Substitutions in an antibody Fv designed against a polynucleotide kinase

The target is a polynucleotide kinase from Phyllobacteriaceae: MSGWIGVDFDRTLAVYNGWKGYNHLGEPIMPMVDRIKRWLANGVEVRIFTARWCDVENRQTLQTLMHAWLAKLDIPPLKITNEKDFDTIEIWDDIAVGVEPNTGQCRMGPTGRPLW

The starting Fv, numbered sequentially along its heavy (H:) and light (L:) chains, is: VH: EVQLQESGPSLVKPSQTLSLTCSVTGDSSNVLYWSWIRKFPGNKLEYMGYITDDGVTYYHPSLKSRISITRDTSKNQHYLQLSSVTTEDTATYYCANNGFEYWGEGTLVTVSA VL: DIVLTQSPATLSVTPGDSVSLSCRASQSVDDNLHWYQQKSHESPRLLIKYADHLNSGIPSRFSGSGSGTDFTLSINSVETEDFGMYFCQQHEDRETTFGGGTKLEIK

Folding the sequences together gives this model.
Amino acid sequence: MSGWIGVDFDRTLAVYNGWKGYNHLGEPIMPMVDRIKRWLANGVEVRIFTARWCDVENRQTLQTLMHAWLAKLDIPPLKITNEKDFDTIEIWDDIAVGVEPNTGQCRMGPTGRPLW
Amino acid sequence: EVQLQESGPSLVKPSQTLSLTCSVTGDSSNVLYWSWIRKFPGNKLEYMGYITDDGVTYYHPSLKSRISITRDTSKNQHYLQLSSVTTEDTATYYCANNGFEYWGEGTLVTVSA
Amino acid sequence: DIVLTQSPATLSVTPGDSVSLSCRASQSVDDNLHWYQQKSHESPRLLIKYADHLNSGIPSRFSGSGSGTDFTLSINSVETEDFGMYFCQQHEDRETTFGGGTKLEIK
């Protein structure tokens, strides 16, 4: 498989209970951690796909803190991004709505909102 | 604005442990990790490692067996220890904050018999 | 480790000249490349962030360009206070590394 899988951080890879400062990265969500480890073991590139990367001024700091967080889990440093590219194969994100290709129909809608 | 100052011995004998202190003054409320960098004669810079505000360390693999970075939050200080030094560890040592925005003045450490 | 190769090693110029300093990465670092100046007896000073963003307080005669593997720091009309060492630093999803530096000196 060529390309990379994007994984959101807050509420997808780490527990998030509101903003508690830049250095407060939440507790790991182990099913997602284990999934990332299996992908990496099979040679699949994984990137952190996060809105936190929108803070351009603090990217080096965020990267260092996220790499430190990953190191506590024995995960190597992963690239961090907020953009898709032509090599993006999947996005794992708690706020995403899955769509059935070429139909405009969702496979799974947002919790608590009308599906229209 | 944060200010950083390195301190420690300027001369260390081979096989001893090099120990340096980085003292932090000014507004450090936004500093989230601290790095050590050294500059060899000939102007080559080497990233040595970091310690985060919550105590997670990273060390460059070439130094991993010899380096320790620690902190004392009550004194607003962090420390570099490099064991089993040789003359090849002679360098100017710097501490720096997040993103290397602020660097200390640097301290020259000479390793010589 | 990502190797950053800076060239030339030494650049001799007269004040008023415009110059370009090169930094080449052994693999893509996207735009995660920064430029520093270090004058004699001073600490390094951050000039350019993320390839082309001028740091606050840095004179506009400094500029950066490039992405991927090839990066350039340009100084338009060098002033006497600009002489010193210049180095690049990368922070792509790998270990942080620095280039070997370029010495900018008076001709």
């Amino acid at each position: 498989m060529s390309g990379w899988i994007g994984v959101d951080f807050d509420r997808t890879l780490a527990v998030y209970n509101g903003w508690k400062g830049y250095n407060h990265l939440g507790e790991p969500i182990m099913p997602m951690v284990d999934r990332i480890k299996r992908w990496l073991a099979n040679g699949v590139e994984v990137r952190i796909f996060t809105a936190r990367w929108c803070d351009v001024e603090n990217r080096q700091t965020l990267q260092t803190l996220m790499h430190a967080w990953l190191a506590k889990l024995d995960i190597p440093p992963l690239k961090i991004t907020n953009e898709k590219d032509f090599d993006t194969i999947e996005i794992w994100d708690d706020i995403a709505v899955g769509v059935e290709p070429n139909t405009g129909q969702c496979r799974m809608g947002p919790t608590g909102r009308p599906l229209w | 604005e944060v200010q950083l100052q390195e301190s420690g011995p300027s001369l260390v004998k081979p096989s001893q442990t090099l120990s340096l202190t980085c003292s932090v003054t000014g507004d450090s409320s936004n500093v989230l990790y601290w790095s050590w960098i050294r500059k060899f004669p000939g102007n080559k810079l080497e990233y040595m490692g970091y310690i985060t505000d919550d105590g997670v360390t990273y060390y460059h693999p070439s130094l991993k067996s010899r380096i320790s970075i620690t902190r004392d939050t009550s004194k607003n200080q962090h420390y570099l220890q490099l064991s089993s030094v040789t003359t090849e560890d002679t360098a100017t040592y710097y501490c720096a904050n997040n993103g290397f925005e602020y660097w200390g003045e640097g301290t020259l450490v000479t390793v010589s018999a | 480790d990502i190797v950053l190769t800076q060239s030339p090693a030494t650049l001799s110029v007269t004040p008023g000249d415009s110059v370009s300093l090169s930094c080449r990465a052994s693999q893509s670092v996207d735009d995660n490349l920064h430029w520093y100046q270090q004058k004699s007896h001073e600490s390094p000073r951050l000039l350019i962030k993320y390839a082309d963003h001028l740091n606050s307080g840095i004179p506009s005669r400094f500029s950066g360009s490039g992405s991927g593997t090839d990066f350039t720091l340009s100084i338009n009309s060098v002033e006497t206070e600009d002489f010193g060492m210049y180095f690049c630093q990368q922070h792509e999803d790998r270990e942080t590394t620095f280039g070997g530096g370029t010495k900018l000196e008076i001709k």

All structures and outcomes described here are computed predictions, not measurements.

The first mutant combines H:Leu32 to His, H:Phe100 to Leu, L:Lys49 to Arg and L:Asn55 to His. Predicted affinity increases. H:His32 still lies against Tyr22, Asn23 and Leu65 (unprefixed residues are the target's). Contacts with Gln60 and Glu57 weaken and L:His55 makes no lasting contact, so the interface does not explain the gain. All four substitutions are kept.

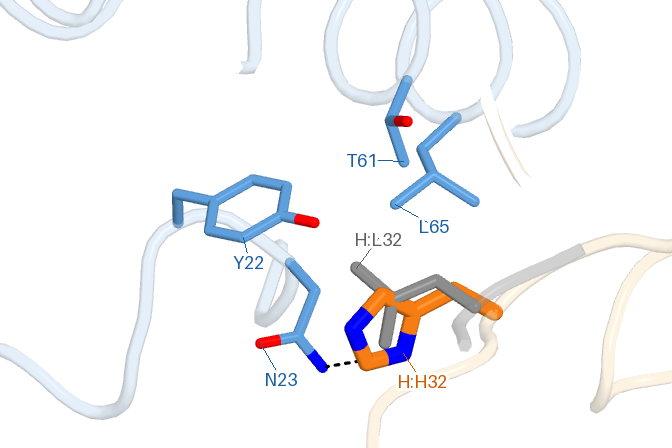
H:Leu32 to His near Tyr22, Asn23, Thr61 and Leu65, with the old side chain gray, the new one orange and target residues blue. Throughout, dashed lines are the polar contacts of just the one model drawn; only those that persist from model to model count as bonds in the text.

With H:Gly99 to Tyr and L:Tyr50 to Phe, predicted affinity decreases sharply, and no reliable complex emerges. L:Tyr50 hydrogen-bonds to the backbone of Val56, Arg59 and Gln60, and phenylalanine lacks its hydroxyl. A ring replacing H:Gly99 may also crowd Gln60 and Thr61.

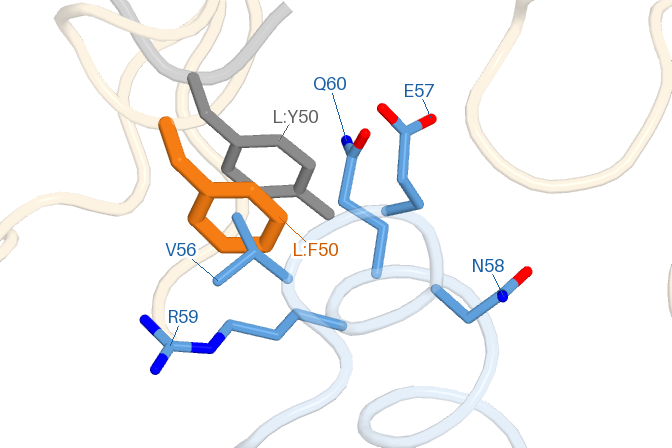
L:Tyr50 to Phe beside target residues Val56 to Gln60.

Pairing H:Tyr33 to Arg with L:Tyr50 to His gives a much poorer predicted binder, whose placement is uncertain. H:Tyr33 rests on Thr61 and Thr64 and hydrogen-bonds to the latter. Flexible, charged arginine probably copies this badly, while histidine is shorter than the tyrosine it replaces.

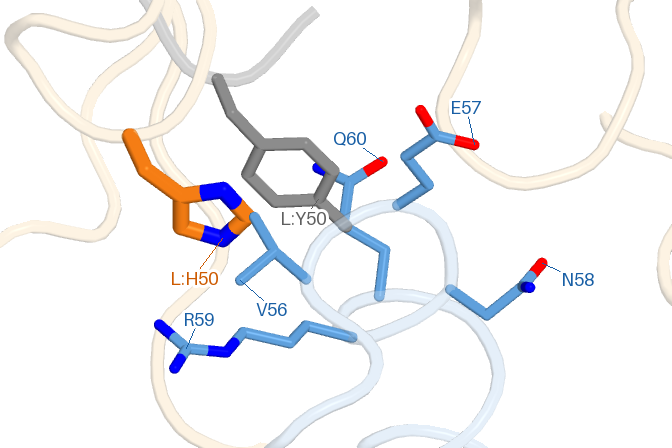
L:Tyr50 to His beside target residues Val56 to Gln60.

A mutant carrying H:Tyr50 to Arg, L:Asp31 to Gly, L:Tyr50 to Asp and L:Arg94 to Lys ranks lower. H:Arg50 and L:Lys94 preserve contacts with Thr64 and Pro77, respectively. L:Asp50 still meets Arg59 but loses Val56 and the backbone hydrogen bonds, a plausible cost despite small gains nearby.

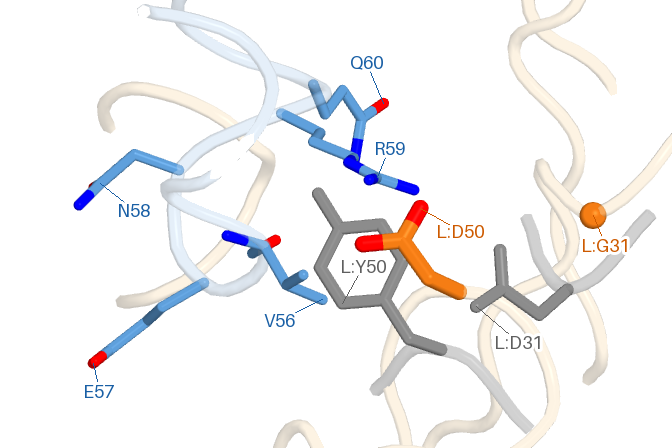
L:Tyr50 to Asp and L:Asp31 to Gly near target residues Val56 to Gln60.

Together, H:Asp54 to Ile, H:Asn98 to Tyr, L:His34 to Ser and L:Gln89 to Glu are expected to reduce affinity greatly. No dependable structure results. Isoleucine cannot keep the salt bridge from H:Asp54 to Lys72, and tyrosine may be too large for the place H:Asn98 occupies against Thr61.

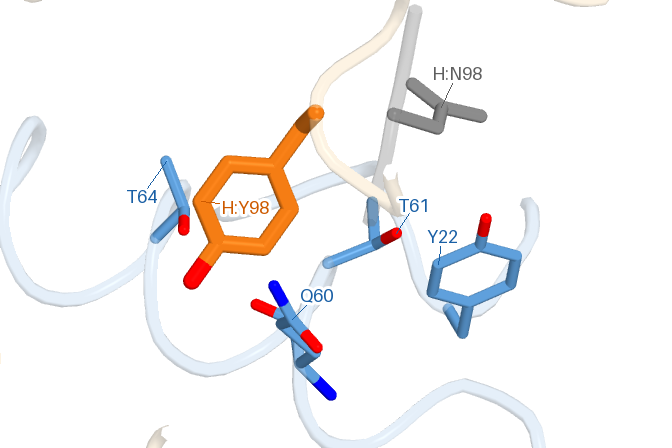
H:Asn98 to Tyr, overlaid on the earlier design's pose, with Tyr22, Gln60, Thr61 and Thr64.

The next mutant has H:Ser28 to Thr, L:His53 to Tyr, L:His91 to Asn and L:Thr96 to Trp, and it ranks higher. The new aromatic side chains reach surface their predecessors missed: L:Tyr53 meets Val56 and L:Trp96 covers Thr64. The smaller L:Asn91 retains a backbone hydrogen bond to Gln63, while H:Thr28 stays clear of the target.

The Fv also shifts, gaining hydrogen bonds from H:Asn98 to Thr61 and L:Asn32 to Gln63 while giving up the Lys72 salt bridge. No single substitution can be credited, and this mutant becomes the best design so far.

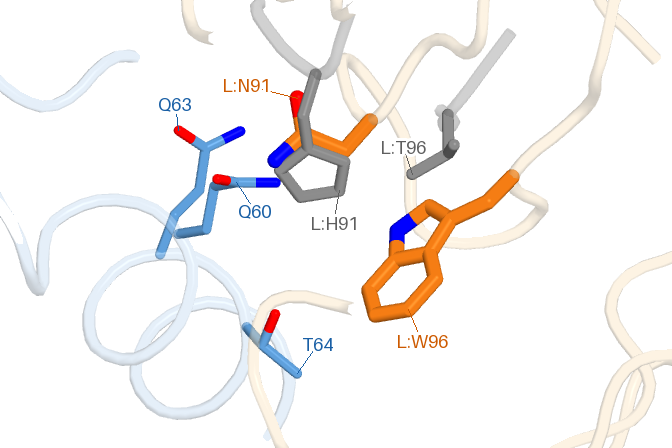
L:His91 to Asn and L:Thr96 to Trp with Gln60, Gln63 and Thr64.

Changing H:Tyr33 to Asp and L:Asn91 to Arg lowers predicted affinity steeply, leaving the binding mode unresolved. Aspartate removes the ring lying over Thr61, Thr64 and Leu65, and arginine may not fit beside Gln63.

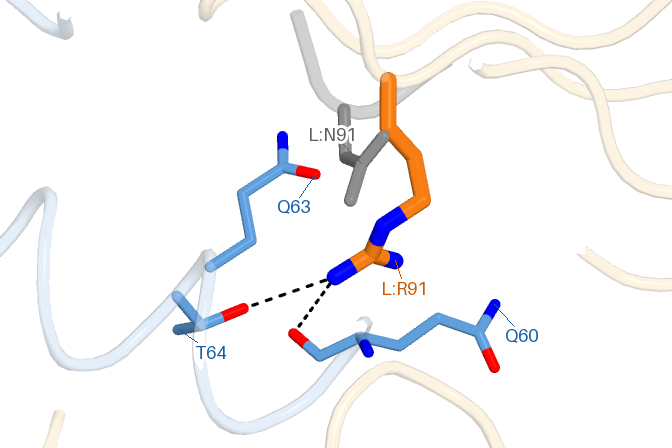
L:Asn91 to Arg with Gln60, Gln63 and Thr64.

H:Tyr33 to Phe with L:Asn91 to Trp makes a poorer predicted binder. Phenylalanine stays on Thr61 and Thr64 but cannot hydrogen-bond. Tryptophan adds contact with Arg59, Gln60 and Gln63, yet the Fv moves, breaking hydrogen bonds to Asn23, Thr61 and Gln63. The Lys72 salt bridge returns, apparently without compensating.

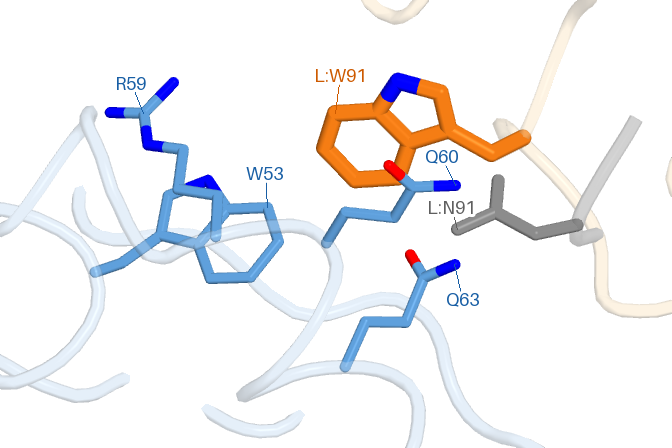
L:Asn91 to Trp with Trp53, Arg59, Gln60 and Gln63.

The combination of H:His32 to Tyr, H:Tyr33 to Asp, L:Arg49 to Gln and L:Glu92 to Val ranks far lower and cannot be placed reliably. Besides removing the H:Tyr33 ring, it neutralizes L:Arg49, which forms a salt bridge with Glu57 in the best design so far. Either loss could matter.

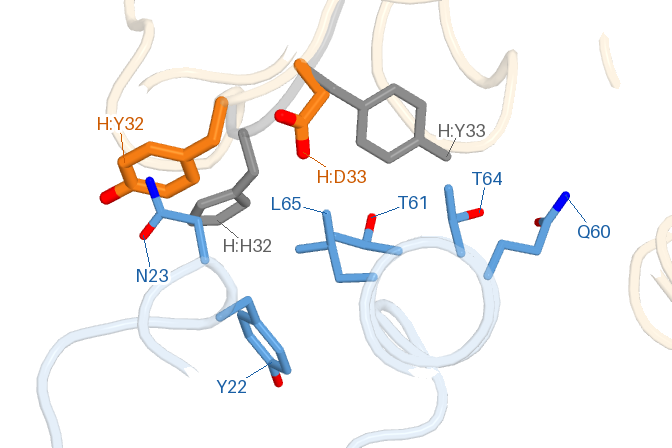
H:His32 to Tyr and H:Tyr33 to Asp, overlaid on the earlier design's pose, with Tyr22, Asn23, Thr61, Thr64 and Leu65.

For H:Tyr33 to Leu, L:Tyr50 to Ala, L:Tyr53 to Val and L:Glu92 to Met, predicted affinity falls greatly, with no convincing complex. Aliphatic replacements offer neither the reach nor the hydroxyl of tyrosine. Alanine is especially unlikely to replace L:Tyr50, which now lies against Trp53, Arg59 and Gln60 and hydrogen-bonds to Gln63 as well as the backbone.

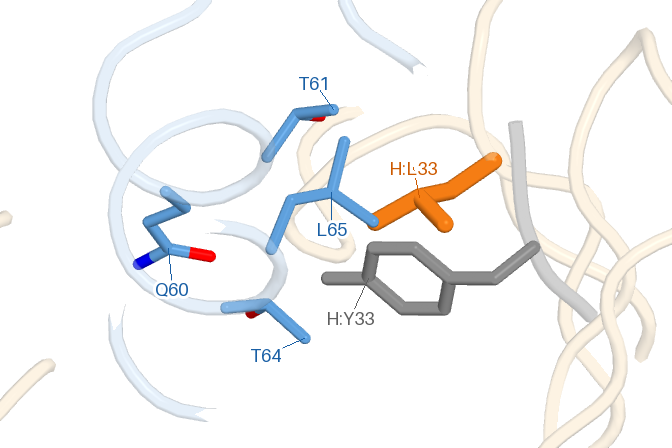
H:Tyr33 to Leu with Gln60, Thr61, Thr64 and Leu65.

A mutant with H:Gly99 to Tyr, L:Asn32 to Leu, L:Tyr53 to Trp and L:Asp93 to Met is a far poorer predicted binder. Its position on the target is undefined. Leucine cannot supply the side-chain hydrogen bonding that L:Asn32 offers Gln63, and bulk at H:99 is again a suspect.

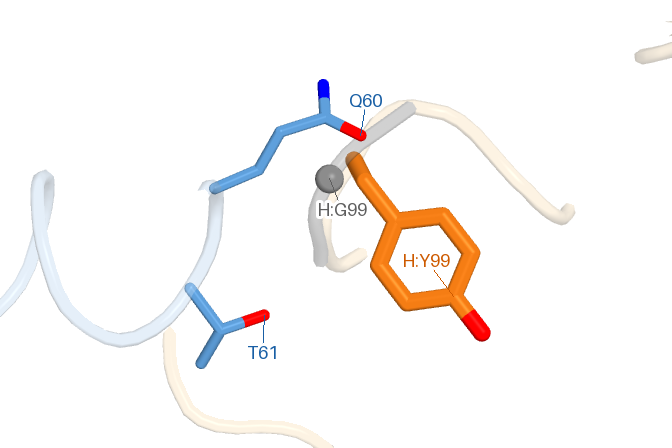
H:Gly99 to Tyr beside Gln60 and Thr61.

Reverting H:His32 to Leu while changing L:Arg94 to Ile is expected to reduce affinity markedly. Leucine touches more of the target than histidine does, but isoleucine trades the arginine's contacts with helical His67, Ala68 and Ala71 for Pro77. Hydrogen bonds to Asn23, Thr61 and Gln63 again disappear as the Lys72 salt bridge returns, suggesting that this polar network matters more.

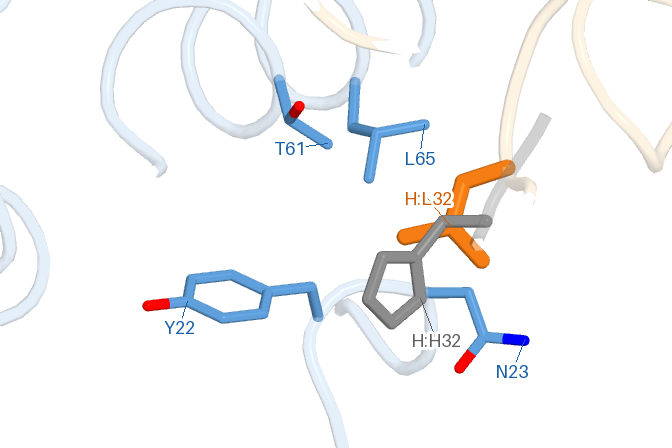
H:His32 to Leu with Tyr22, Asn23, Thr61 and Leu65.

Introducing H:Tyr33 to Phe, H:Gly99 to His, L:Arg49 to Gly and L:Asn91 to Tyr yields a mutant that ranks much lower, without a trustworthy structure. It removes groups that bond to Thr64 and Glu57 and adds rings near Gln60 and Gln63, so the cause cannot be isolated.

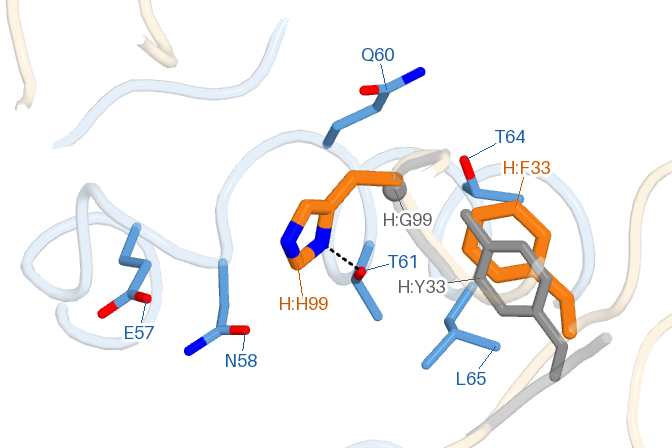
H:Tyr33 to Phe and H:Gly99 to His with Glu57, Gln60, Thr61, Thr64 and Leu65.

With H:Tyr33 to Val, H:Asn98 to Asp, L:Tyr50 to Asp and L:Ser56 to Asp, predicted affinity drops heavily and no clear binding mode remains. Losing both tyrosines could suffice, and L:Asp56 may also be repelled by nearby Glu57.

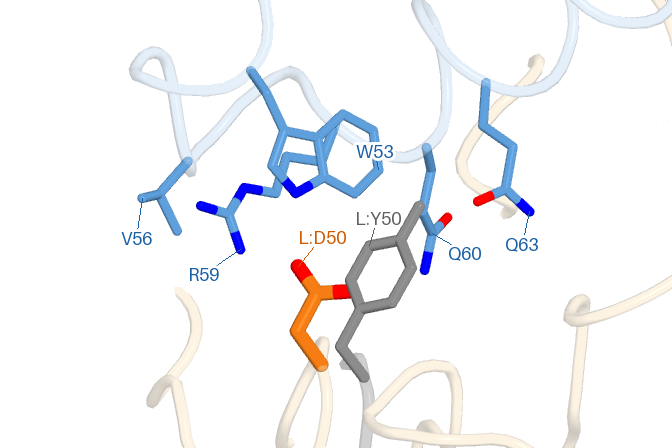
L:Tyr50 to Asp with Trp53, Val56, Arg59, Gln60 and Gln63.

H:Tyr50 to Phe plus L:Asn91 to Leu ranks far lower. Both gain packing, phenylalanine on Leu65 and Ala68 and leucine on Gln60. However, H:Asp53 loses its hydrogen bond to Asn23, L:His34 leaves Gln60, and L:Arg94 moves from His67 toward Ile75 and Pro76. These changes only partly explain so large a decline.

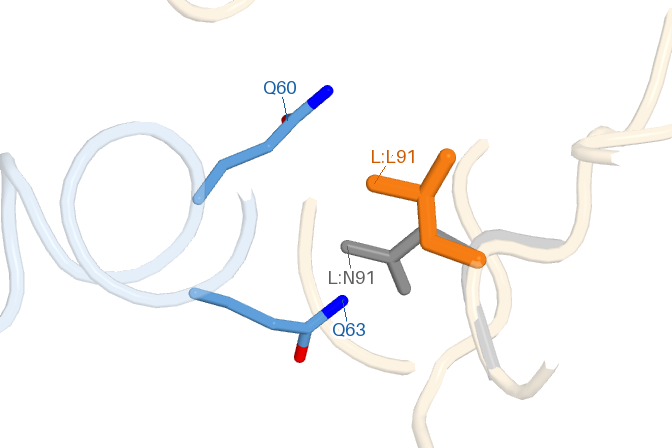
L:Asn91 to Leu beside Gln60 and Gln63.

The pair H:Thr52 to Leu and H:Asn98 to Asp is expected to enhance affinity. Threonine only grazes Leu65, whereas the longer leucine makes a hydrophobic contact with it. Aspartate, similar in shape to asparagine, keeps the hydrogen bond to Thr61. The added packing may outweigh the contacts lost by H:Tyr33 and L:Arg94, although neither substitution is tested alone. Both are carried forward.

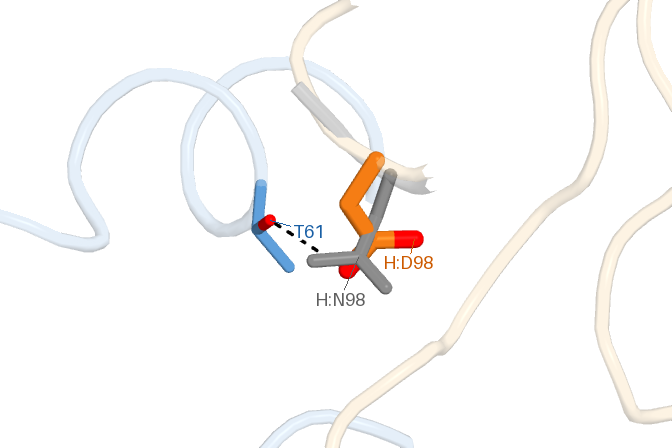
H:Asn98 to Asp beside Thr61.

A mutant bearing H:Gly99 to Lys, L:Tyr53 to Arg, L:Ser56 to Lys and L:Asp93 to Arg is a much poorer predicted binder, with no credible complex. In the best design so far, the H:Gly99 backbone hydrogen-bonds to Gln60, and L:Tyr53 lies on Val56 and bonds to Glu57. Long cationic side chains may disturb both, despite the nearby negative charge of Glu57.

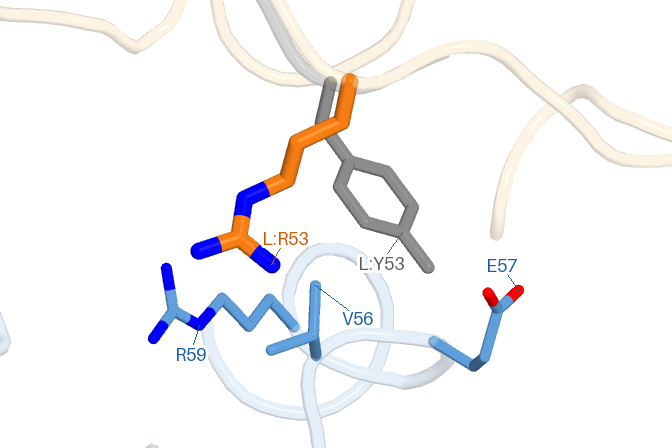
L:Tyr53 to Arg, overlaid on the earlier design's pose, with Val56, Glu57 and Arg59.

The best design overall is the mutant that adds H:Leu52 and H:Asp98. It ranks far above the starting Fv, and its interface is predicted with confidence. Its sequence is: VH: EVQLQESGPSLVKPSQTLSLTCSVTGDTSNVHYWSWIRKFPGNKLEYMGYILDDGVTYYHPSLKSRISITRDTSKNQHYLQLSSVTTEDTATYYCANDGLEYWGEGTLVTVSA VL: DIVLTQSPATLSVTPGDSVSLSCRASQSVDDNLHWYQQKSHESPRLLIRYADYLHSGIPSRFSGSGSGTDFTLSINSVETEDFGMYFCQQNEDREWTFGGGTKLEIK

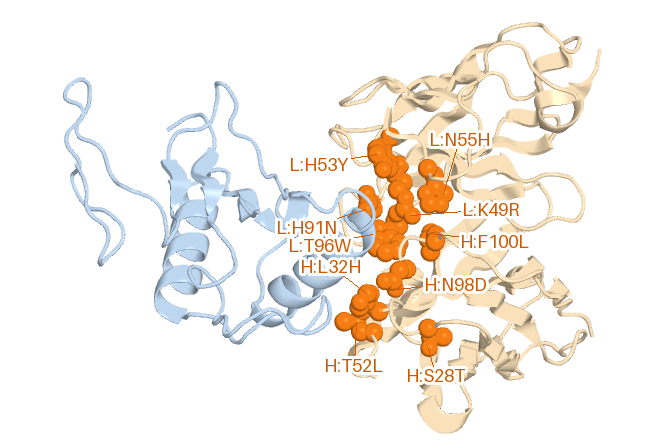
The final complex, with the target pale blue, the Fv pale orange and side chains that differ from the start shown as orange spheres.

The predictions favor a binder that combines aromatic packing with hydrogen bonds along the target helix from Arg59 to Leu65. Tyrosines at H:33 and L:50 appear central, the first engaging Thr64 and the second Trp53, Arg59, Gln60 and Gln63. Every mutant replacing either ranks lower, though always alongside other substitutions. Compact polar residues suit the positions facing Thr61 and Gln63: Asp or Asn at H:98, and Asn at L:32 and L:91. Glycine is favored at H:99, next to Gln60.

Around this core, the predictions favor H:Leu52 on Leu65, L:Trp96 on Thr64 and L:Tyr53 on Val56 and Glu57, with H:His32 and H:Asp53 toward Asn23 and L:Arg94 against His67. They argue against side chains at H:99, large or hydrophobic replacements for L:Asn91, and extra packing or a Lys72 salt bridge gained at the expense of hydrogen bonds to Asn23, Thr61 and Gln63.